# Reshaping a nanobody against a DUF4160 domain-containing protein

The target was a DUF4160 domain-containing protein from Cytophagales: MPTVALLDGIKIEIFFRDHVPPHIHATSAEHEVLIVIEDGSIYEGSLPRKQLRIAVEYVQNNRTKLLDIWEKYNQK

The starting binder was a 124-residue nanobody: QVQLQESGGGLVQAGESLRLSCAASGGVSSLEQMGWFRQAPGKEREFVASIIIIIDLTYAMDFVKGRFTISRDNSKNTLYLQMNSLKPEDTAVYYCAAIERGGPKSARNYYHYWGQGTQVTVSS

Modelled complex:
């Protein structure tokens, strides 16, 4: 379960979850959101508005990198 | 229950512009995200662009970046796709889709509502 980035107190992690498209987990304090890597959509959960924008923009700006990490992590 | 109705498709020549519209009705206050997808004959449906409503953040895929602009009129609950510098490879049926807060999700169809599609044909 690799930590991919730390953004102003937001922890970005990748781990596999059945029946969810390639995604990241963004955690800030007690909040967690799952963001789909392909289009930056919110799959499940939430963050406060400012943190949510930061997390979604990160995914949007790093789509190719995150997909590469996802594929390598899920080849085991 | 949300319903989506696309319009604005048609036949145009390469280099021209079209503006697609998607009117949303029903329980629209629960929508979190809207997007445009397209499907050319014999190909899989592909994501084009989206807007996350609650943070007013847009995204478009690289193959349309700079040519297509997604926007939304909150007062009319209408999603737009402005399509400039159209190419023959943009020929497809374009679908409007939406994600509802708390709605059912699956790995392949996490967009909950879909319009019927509008045809865009770009001739050379």
């Amino acid at each position: 379960m690799p930590t991919v980035a730390l953004l102003d107190g937001i922890k970005i992690e990748i781990f596999f979850r059945d029946h969810v498209p390639p995604h990241i987990h963004a955690t800030s304090a007690e909040h967690e959101v799952l963001i789909v890597i392909e289009d930056g959509s919110i799959y499940e959960g939430s963050l406060p508005r400012k943190q949510l924008r930061i997390a979604v923009e990160y995914v949007q700006n790093n789509r190719t990198k995150l997909l590469d990490i996802w594929e390598k992590y899920n080849q085991k | 229950q949300v319903q989506l109705q696309e319009s604005g498709g048609g036949l145009v020549q390469a280099g021209e512009s079209l503006r697609l519209s998607c009117a949303a009705s029903g329980g629209v206050s629960s929508l979190e995200q809207m997007g445009w997808f397209r499907q050319a004959p014999g190909k899989e449906r592909e994501f084009v662009a989206s807007i996350i409503i609650i943070i007013d953040l847009t995204y478009a895929m690289d193959f349309v970046k700079g040519r297509f602009t997604i926007s939304r009129d909150n007062s009319k609950n209408t999603l737009y796709l402005q399509m400039n510098s159209l190419k023959p490879e943009d020929t497809a049926v374009y679908y409007c889709a939406a994600i509802e807060r708390g709605g059912p999700k699956s790995a392949r169809n996490y967009y909950h509502y879909w319009g019927q599609g509008t045809q865009v044909t770009v001739s050379s």

The site combined a target loop from Ile37 to Glu44, a helical stretch from Arg49 to Thr64, and a loop around Val20. The nanobody's CDR2 lay mainly along the helical stretch, while CDR3 reached both loops.

All structures and effects on binding came from computation, not experiment. Numbering is sequential along each chain rather than by an antibody scheme, and residues are the binder's unless labelled as the target's. Each design was built on and compared with the best so far, called the working design.

## Tyr59 to Ser

With Tyr59 changed to Ser, the predicted interaction with the target was weakened. This CDR2 tyrosine had rested against target Asp39 and Gln60, and serine was probably too small to cover the same surface. The variant could not be placed reliably on the target, so the starting design stayed.

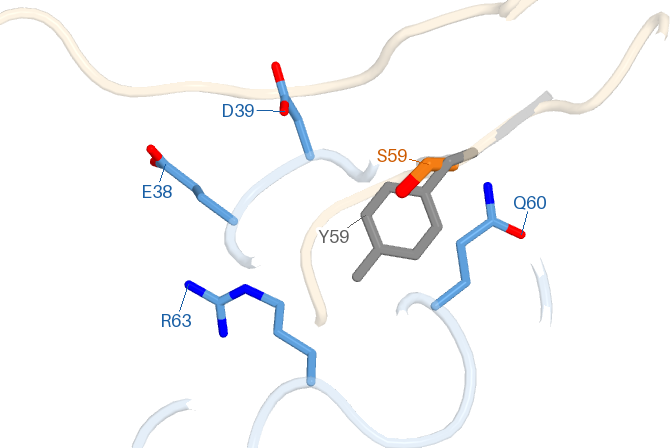
Tyr59 to Ser, with the old side chain in gray, the new one in orange, and target Glu38, Asp39, Gln60 and Arg63 in blue. Dashes in these pictures mark polar contacts in a single prediction; the discussion ignores those that don't recur across predictions.

## Ile55 to Trp

Our model estimated that changing Ile55 to Trp greatly diminished binding. The CDR2 isoleucine had nestled among target Leu52, Arg53 and Val56, and its backbone had hydrogen-bonded to that arginine. No trustworthy structure emerged, but a bulky indole may not have fitted so close to the helix. The change was dropped.

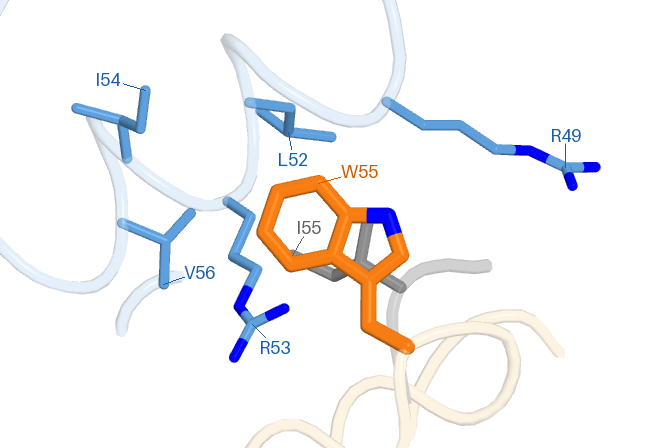
Ile55 to Trp beside target Arg49, Leu52, Arg53 and Val56.

## Lys105 to Trp and Tyr110 to Ile

Per the model, Lys105 to Trp with Tyr110 to Ile sharply lowered affinity. In CDR3, Lys105 had hydrogen-bonded to the backbone of target Tyr43, while Tyr110 had touched target Pro21, Val36 and Tyr43 and bonded to target Asp39. Isoleucine lacks both the ring and the hydroxyl, but without a dependable structure or separate tests, neither change could be blamed alone. Both were discarded.

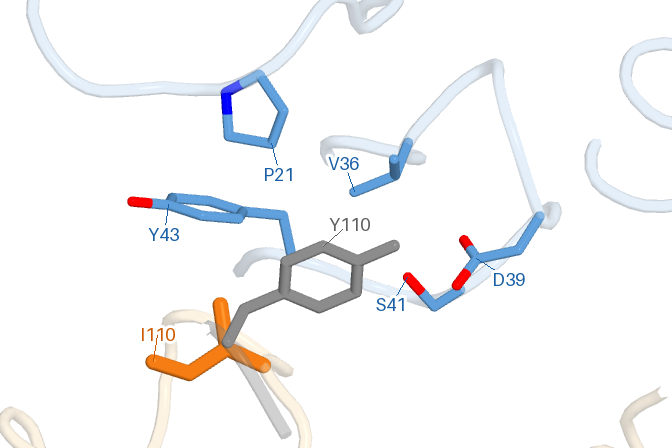
Tyr110 to Ile among target Pro21, Val36, Asp39 and Tyr43.

## Tyr59 to Phe

Predicted binding improved when Tyr59 was changed to Phe. The ring still met target Asp39 and Gln60, and now also reached target Glu38, Gly40, Val56, Val59 and Arg63. In this setting, losing the hydroxyl may have let it settle more closely between loop and helix. Nearby, Phe47 gained contact with target Glu38, and Gln33 moved its hydrogen bond from the backbone of target Ile42 to that of target Asp39. This became the working design.

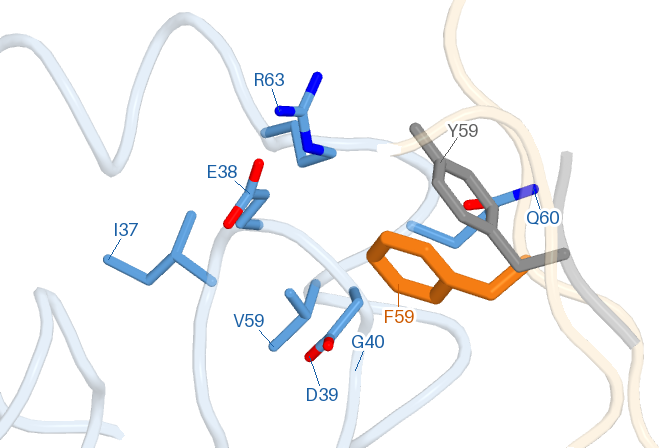
Tyr59 to Phe with target Ile37 to Gly40, Val59, Gln60 and Arg63.

## Ala107 to Phe

The Ala107 to Phe variant had computed binding on par with the working design. Alanine had touched target His19 and Val20 and shared a backbone hydrogen bond with the histidine. Phenylalanine added contact with target Pro21 but lost that bond, so the effects may have cancelled. Ala107 stayed.

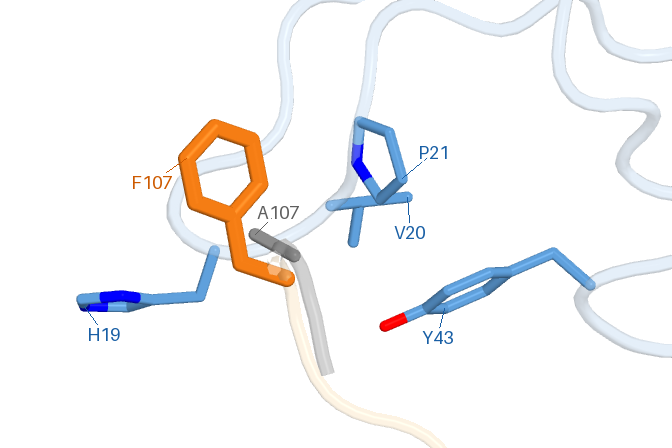
Ala107 to Phe near target His19, Val20, Pro21 and Tyr43.

## Ile99 to Met and Tyr111 to Asn

For Ile99 to Met with Tyr111 to Asn, the prediction was much worse binding. Methionine leaned on target Ser41, which isoleucine had only grazed. However, Tyr111 had both pressed against and hydrogen-bonded to target Asp39, and the shorter asparagine made no lasting contact. That loss seemed the likelier cause, though it was not isolated. Neither change was kept.

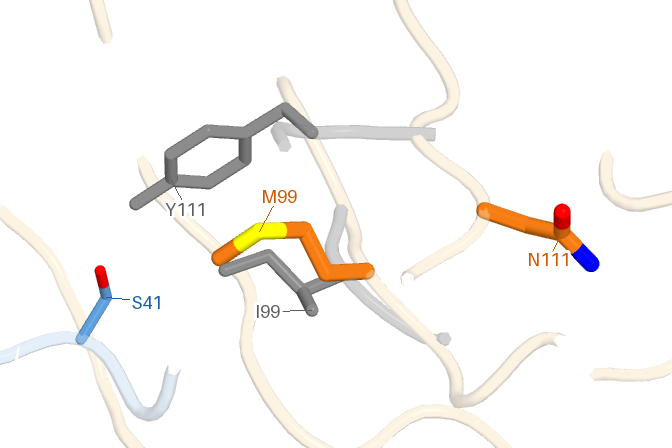
Tyr111 to Asn and Ile99 to Met with target Ser41, the old binder overlaid on the new pose.

## Ile99 to Arg and Ser106 to Trp

In the variant carrying Ile99 to Arg and Ser106 to Trp, the modelled interaction was weakened. Arginine reached further than isoleucine, hydrogen-bonding to the backbone of target Ile42 and Tyr43. Position 106 lost its backbone bond to target Tyr43, and the contacts that Gln33, Phe47 and Ile52 had gained alongside Phe59 disappeared. The new bonds may have come at the expense of the surrounding fit, and the pair was rejected.

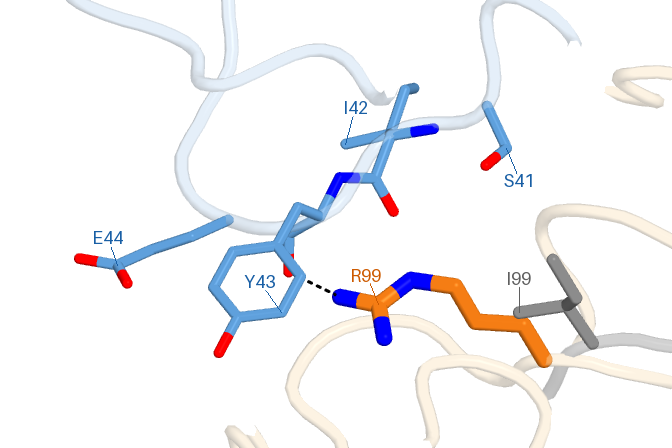
Ile99 to Arg beside target Ser41, Ile42, Tyr43 and Glu44.

## Ala107 to Ser and Tyr111 to Trp

Our model estimated that Ala107 to Ser with Tyr111 to Trp boosted binding. Tryptophan, like tyrosine, offers a ring and a hydrogen-bond donor, and it preserved both interactions with target Asp39. Serine gave up alanine's backbone bond to target His19 and only brushed that residue and target Tyr43. These contacts did not explain the gain. Both changes entered the working design.

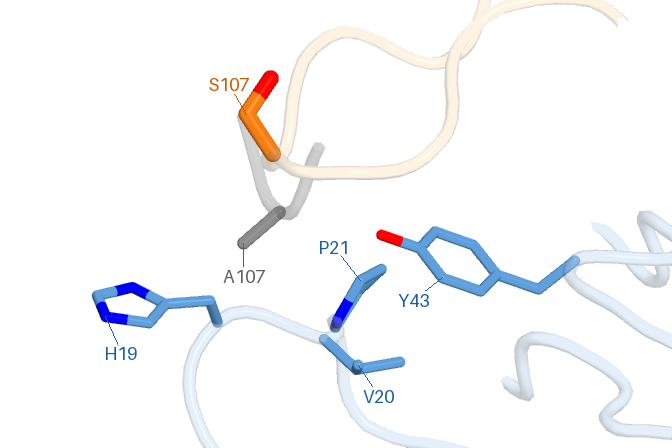
Ala107 to Ser near target His19, Val20, Pro21 and Tyr43.

## Glu32 to Tyr

Per the model, changing Glu32 to Tyr in CDR1 lowered affinity. Either side chain lay against target Ile42, so the ring found no new partner. Meanwhile, Lys105 lost a hydrogen bond to that same residue's backbone, a possible indirect cost. Glu32 was retained.

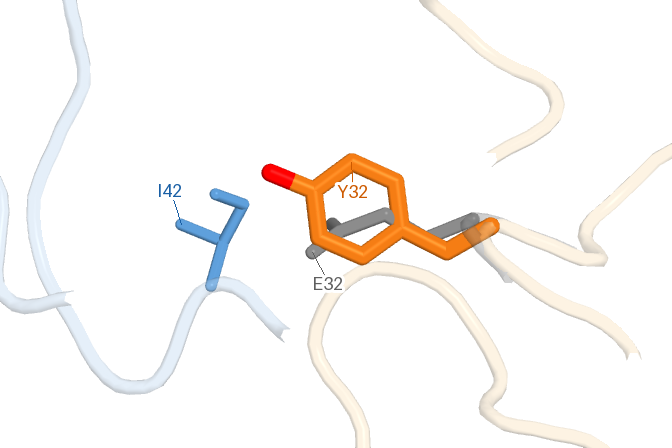
Glu32 to Tyr next to target Ile42.

## Lys105 to Arg

Predicted binding held steady when Lys105 was changed to Arg. Arginine kept the positive charge, the contact with target Tyr43 and the hydrogen bond to the backbone of target Ile42. It added a bond to the backbone of target Tyr43, but such bonds replace ones made with water and need not bring a net gain. The working design kept lysine.

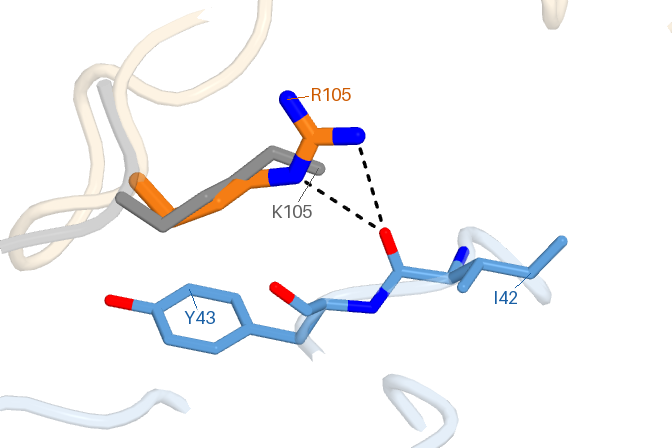
Lys105 to Arg beside target Ile42 and Tyr43.

## Ile54 to Met, Lys105 to Glu, Ser106 to Tyr and Tyr110 to Trp

The design combining Ile54 to Met, Lys105 to Glu, Ser106 to Tyr and Tyr110 to Trp had weaker computed binding than the working design. Methionine reproduced isoleucine's contacts with target Arg49 and Leu52, but neither Glu105 nor Tyr106 engaged the target consistently. Glutamate cannot donate lysine's hydrogen bond, and its charge may have suited the acidic loop poorly. Trp110 still met target Tyr43 but lost target Pro21, Val36 and Asp39. Several changes could have contributed, and all were dropped.

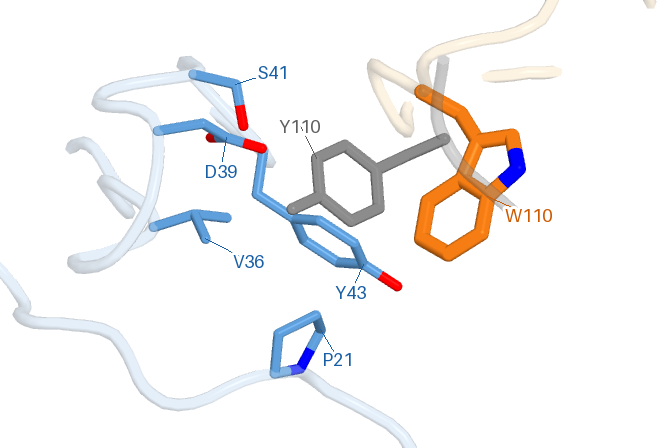
Tyr110 to Trp among target Pro21, Val36, Asp39 and Tyr43.

## Phe59 to Glu and Tyr110 to Leu

For Phe59 to Glu with Tyr110 to Leu, the prediction was far worse binding. Glutamate formed a salt bridge with target Arg63 and touched target Gln60, but surrendered the rest of the ring's broad contact. Of tyrosine's partners, leucine kept only target Tyr43. The charge pair apparently could not compensate for removing both rings, and the working design stood.

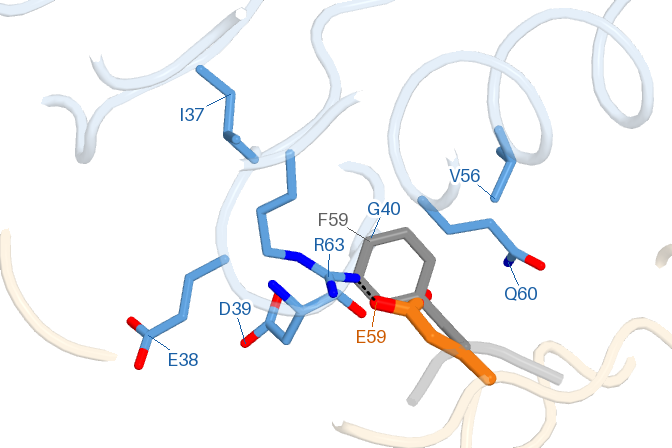
Phe59 to Glu with target Ile37 to Gly40, Val56, Gln60 and Arg63.

## Thr58 to Asp, Phe59 to Tyr, Arg108 to Tyr and Tyr110 to Arg

With Thr58 to Asp, Phe59 to Tyr, Arg108 to Tyr and Tyr110 to Arg together, the predicted interaction was strengthened. Asp58 kept threonine's backbone bond to target Gln60. Unlike the starting tyrosine, the restored Tyr59 held most of phenylalanine's contacts, and it hydrogen-bonded to the backbone of target Ile37.

In CDR3, Tyr108 lay against target Val20, whereas arginine had found no stable partner. Arg110 let go of target Pro21, Val36 and Asp39, stayed against target Tyr43 and bonded to the backbone of target Ile42. Lys105 also gained a salt bridge with target Glu44. No single change could take the credit, and all four were carried forward.

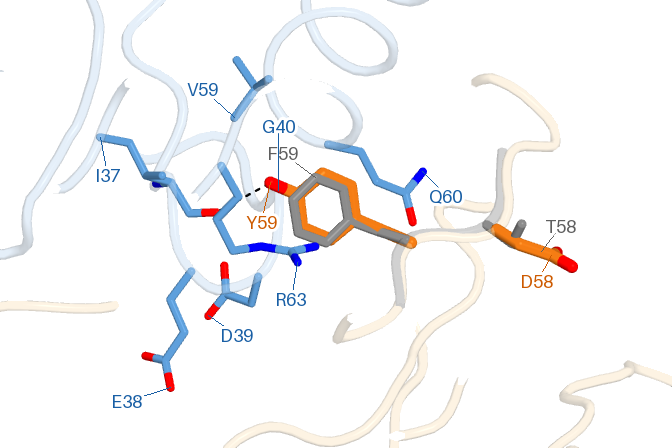
Phe59 to Tyr and Thr58 to Asp with target Ile37 to Gly40, Val59, Gln60 and Arg63.

## Ile54 to Arg and Arg110 to Lys

Modelled binding deteriorated with Ile54 to Arg and Arg110 to Lys. Lysine kept arginine's partners, while Arg54 retained the backbone bond to target Arg49 and added a bond to the backbone of target Leu47. Elsewhere, Ile55 and Ser107 lost backbone bonds to target Arg49 and Tyr43, respectively. Positive charge beside the arginine-rich helix may have been unfavorable, although the pairing left this uncertain. Neither change was adopted.

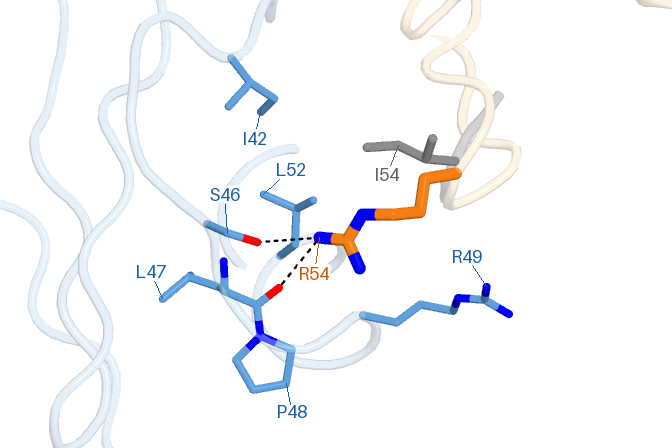
Ile54 to Arg near target Leu47, Pro48, Arg49 and Leu52.

## Ile52 to Pro, Ile55 to Thr, Tyr59 to Lys and Tyr108 to Phe

Our model estimated that combining Ile52 to Pro, Ile55 to Thr, Tyr59 to Lys and Tyr108 to Phe severely diminished binding. The old side chains had met the target at Gly40, the helix, the loop-helix junction and Val20, respectively. The new complex was too uncertain to interpret. Proline might have distorted CDR2, and threonine and lysine might have offered poorer nonpolar contact. The set was discarded.

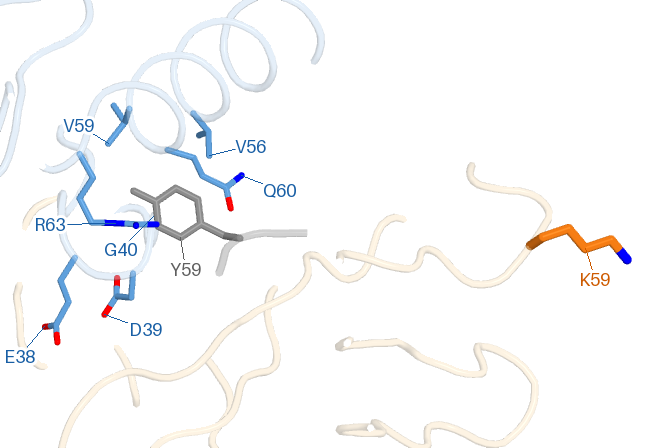
Tyr59 to Lys, overlaid on the earlier design's pose, with target Asp39, Gly40, Val56, Gln60 and Arg63.

## Ile55 to Phe and Arg110 to Tyr

Per the model, Ile55 to Phe with Arg110 to Tyr greatly lowered affinity. Phenylalanine leaned on target Arg49 but lost the backbone bond to it, along with the contact with target Val56. Neighboring Asp56 lost its backbone bond to target Arg53. Tyr110 recovered its earlier partners while giving up the bond to target Ile42. The earlier tryptophan result suggested bulk at position 55 as a cause, though position 110 may have contributed. Both changes were rejected.

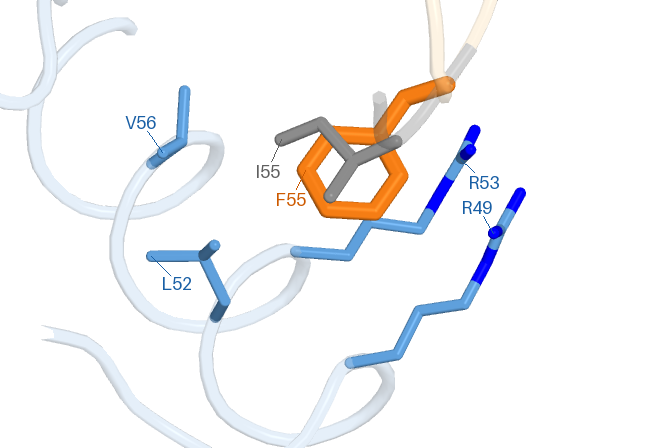
Ile55 to Phe beside target Arg49, Leu52, Arg53 and Val56.

## The resulting design

The best design came from the combination of Thr58 to Asp, Phe59 to Tyr, Arg108 to Tyr and Tyr110 to Arg, and it was predicted to bind far better than the start. With position 59 back at tyrosine, it differed from the starting nanobody by Asp58, Ser107, Tyr108, Arg110 and Trp111.

Its sequence was: QVQLQESGGGLVQAGESLRLSCAASGGVSSLEQMGWFRQAPGKEREFVASIIIIIDLDYAMDFVKGRFTISRDNSKNTLYLQMNSLKPEDTAVYYCAAIERGGPKSSYNRWHYWGQGTQVTVSS

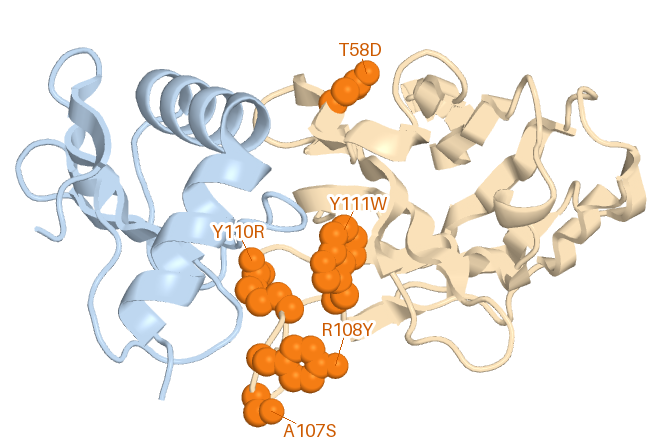
The whole final complex, with the target in pale blue, the binder in pale orange and the side chains that differ from the start as orange spheres.

## What this target wants from a binder

In CDR2, the predictions favored an aromatic ring at position 59, between the target's Asp39 loop and its helix. Phe beat Tyr when changed alone, while Tyr served in the best combination. They also favored keeping the compact, hydrophobic Ile55 against target Leu52, Arg53 and Val56, amid backbone hydrogen bonds along the helix.

In CDR3, the favored designs placed an aromatic hydrogen-bond donor at 111 against target Asp39, and Lys and Arg served about equally at 105 beside target Tyr43. Position 110 contacted the target through Tyr or Arg, depending on its neighbors, and Tyr108 covered target Val20. Positions 108, 110 and 111 were only changed in groups, so those preferences were less certain.

The predictions argued most directly against Ser at 59, Trp at 55 and Tyr at 32. Grouped changes also cautioned against charge at 59, Phe or Thr at 55, Glu or Trp at 105, Ile, Leu or Trp at 110, and Asn at 111. An extra hydrogen bond or salt bridge was no assurance of better predicted binding, especially when established contacts were lost around it.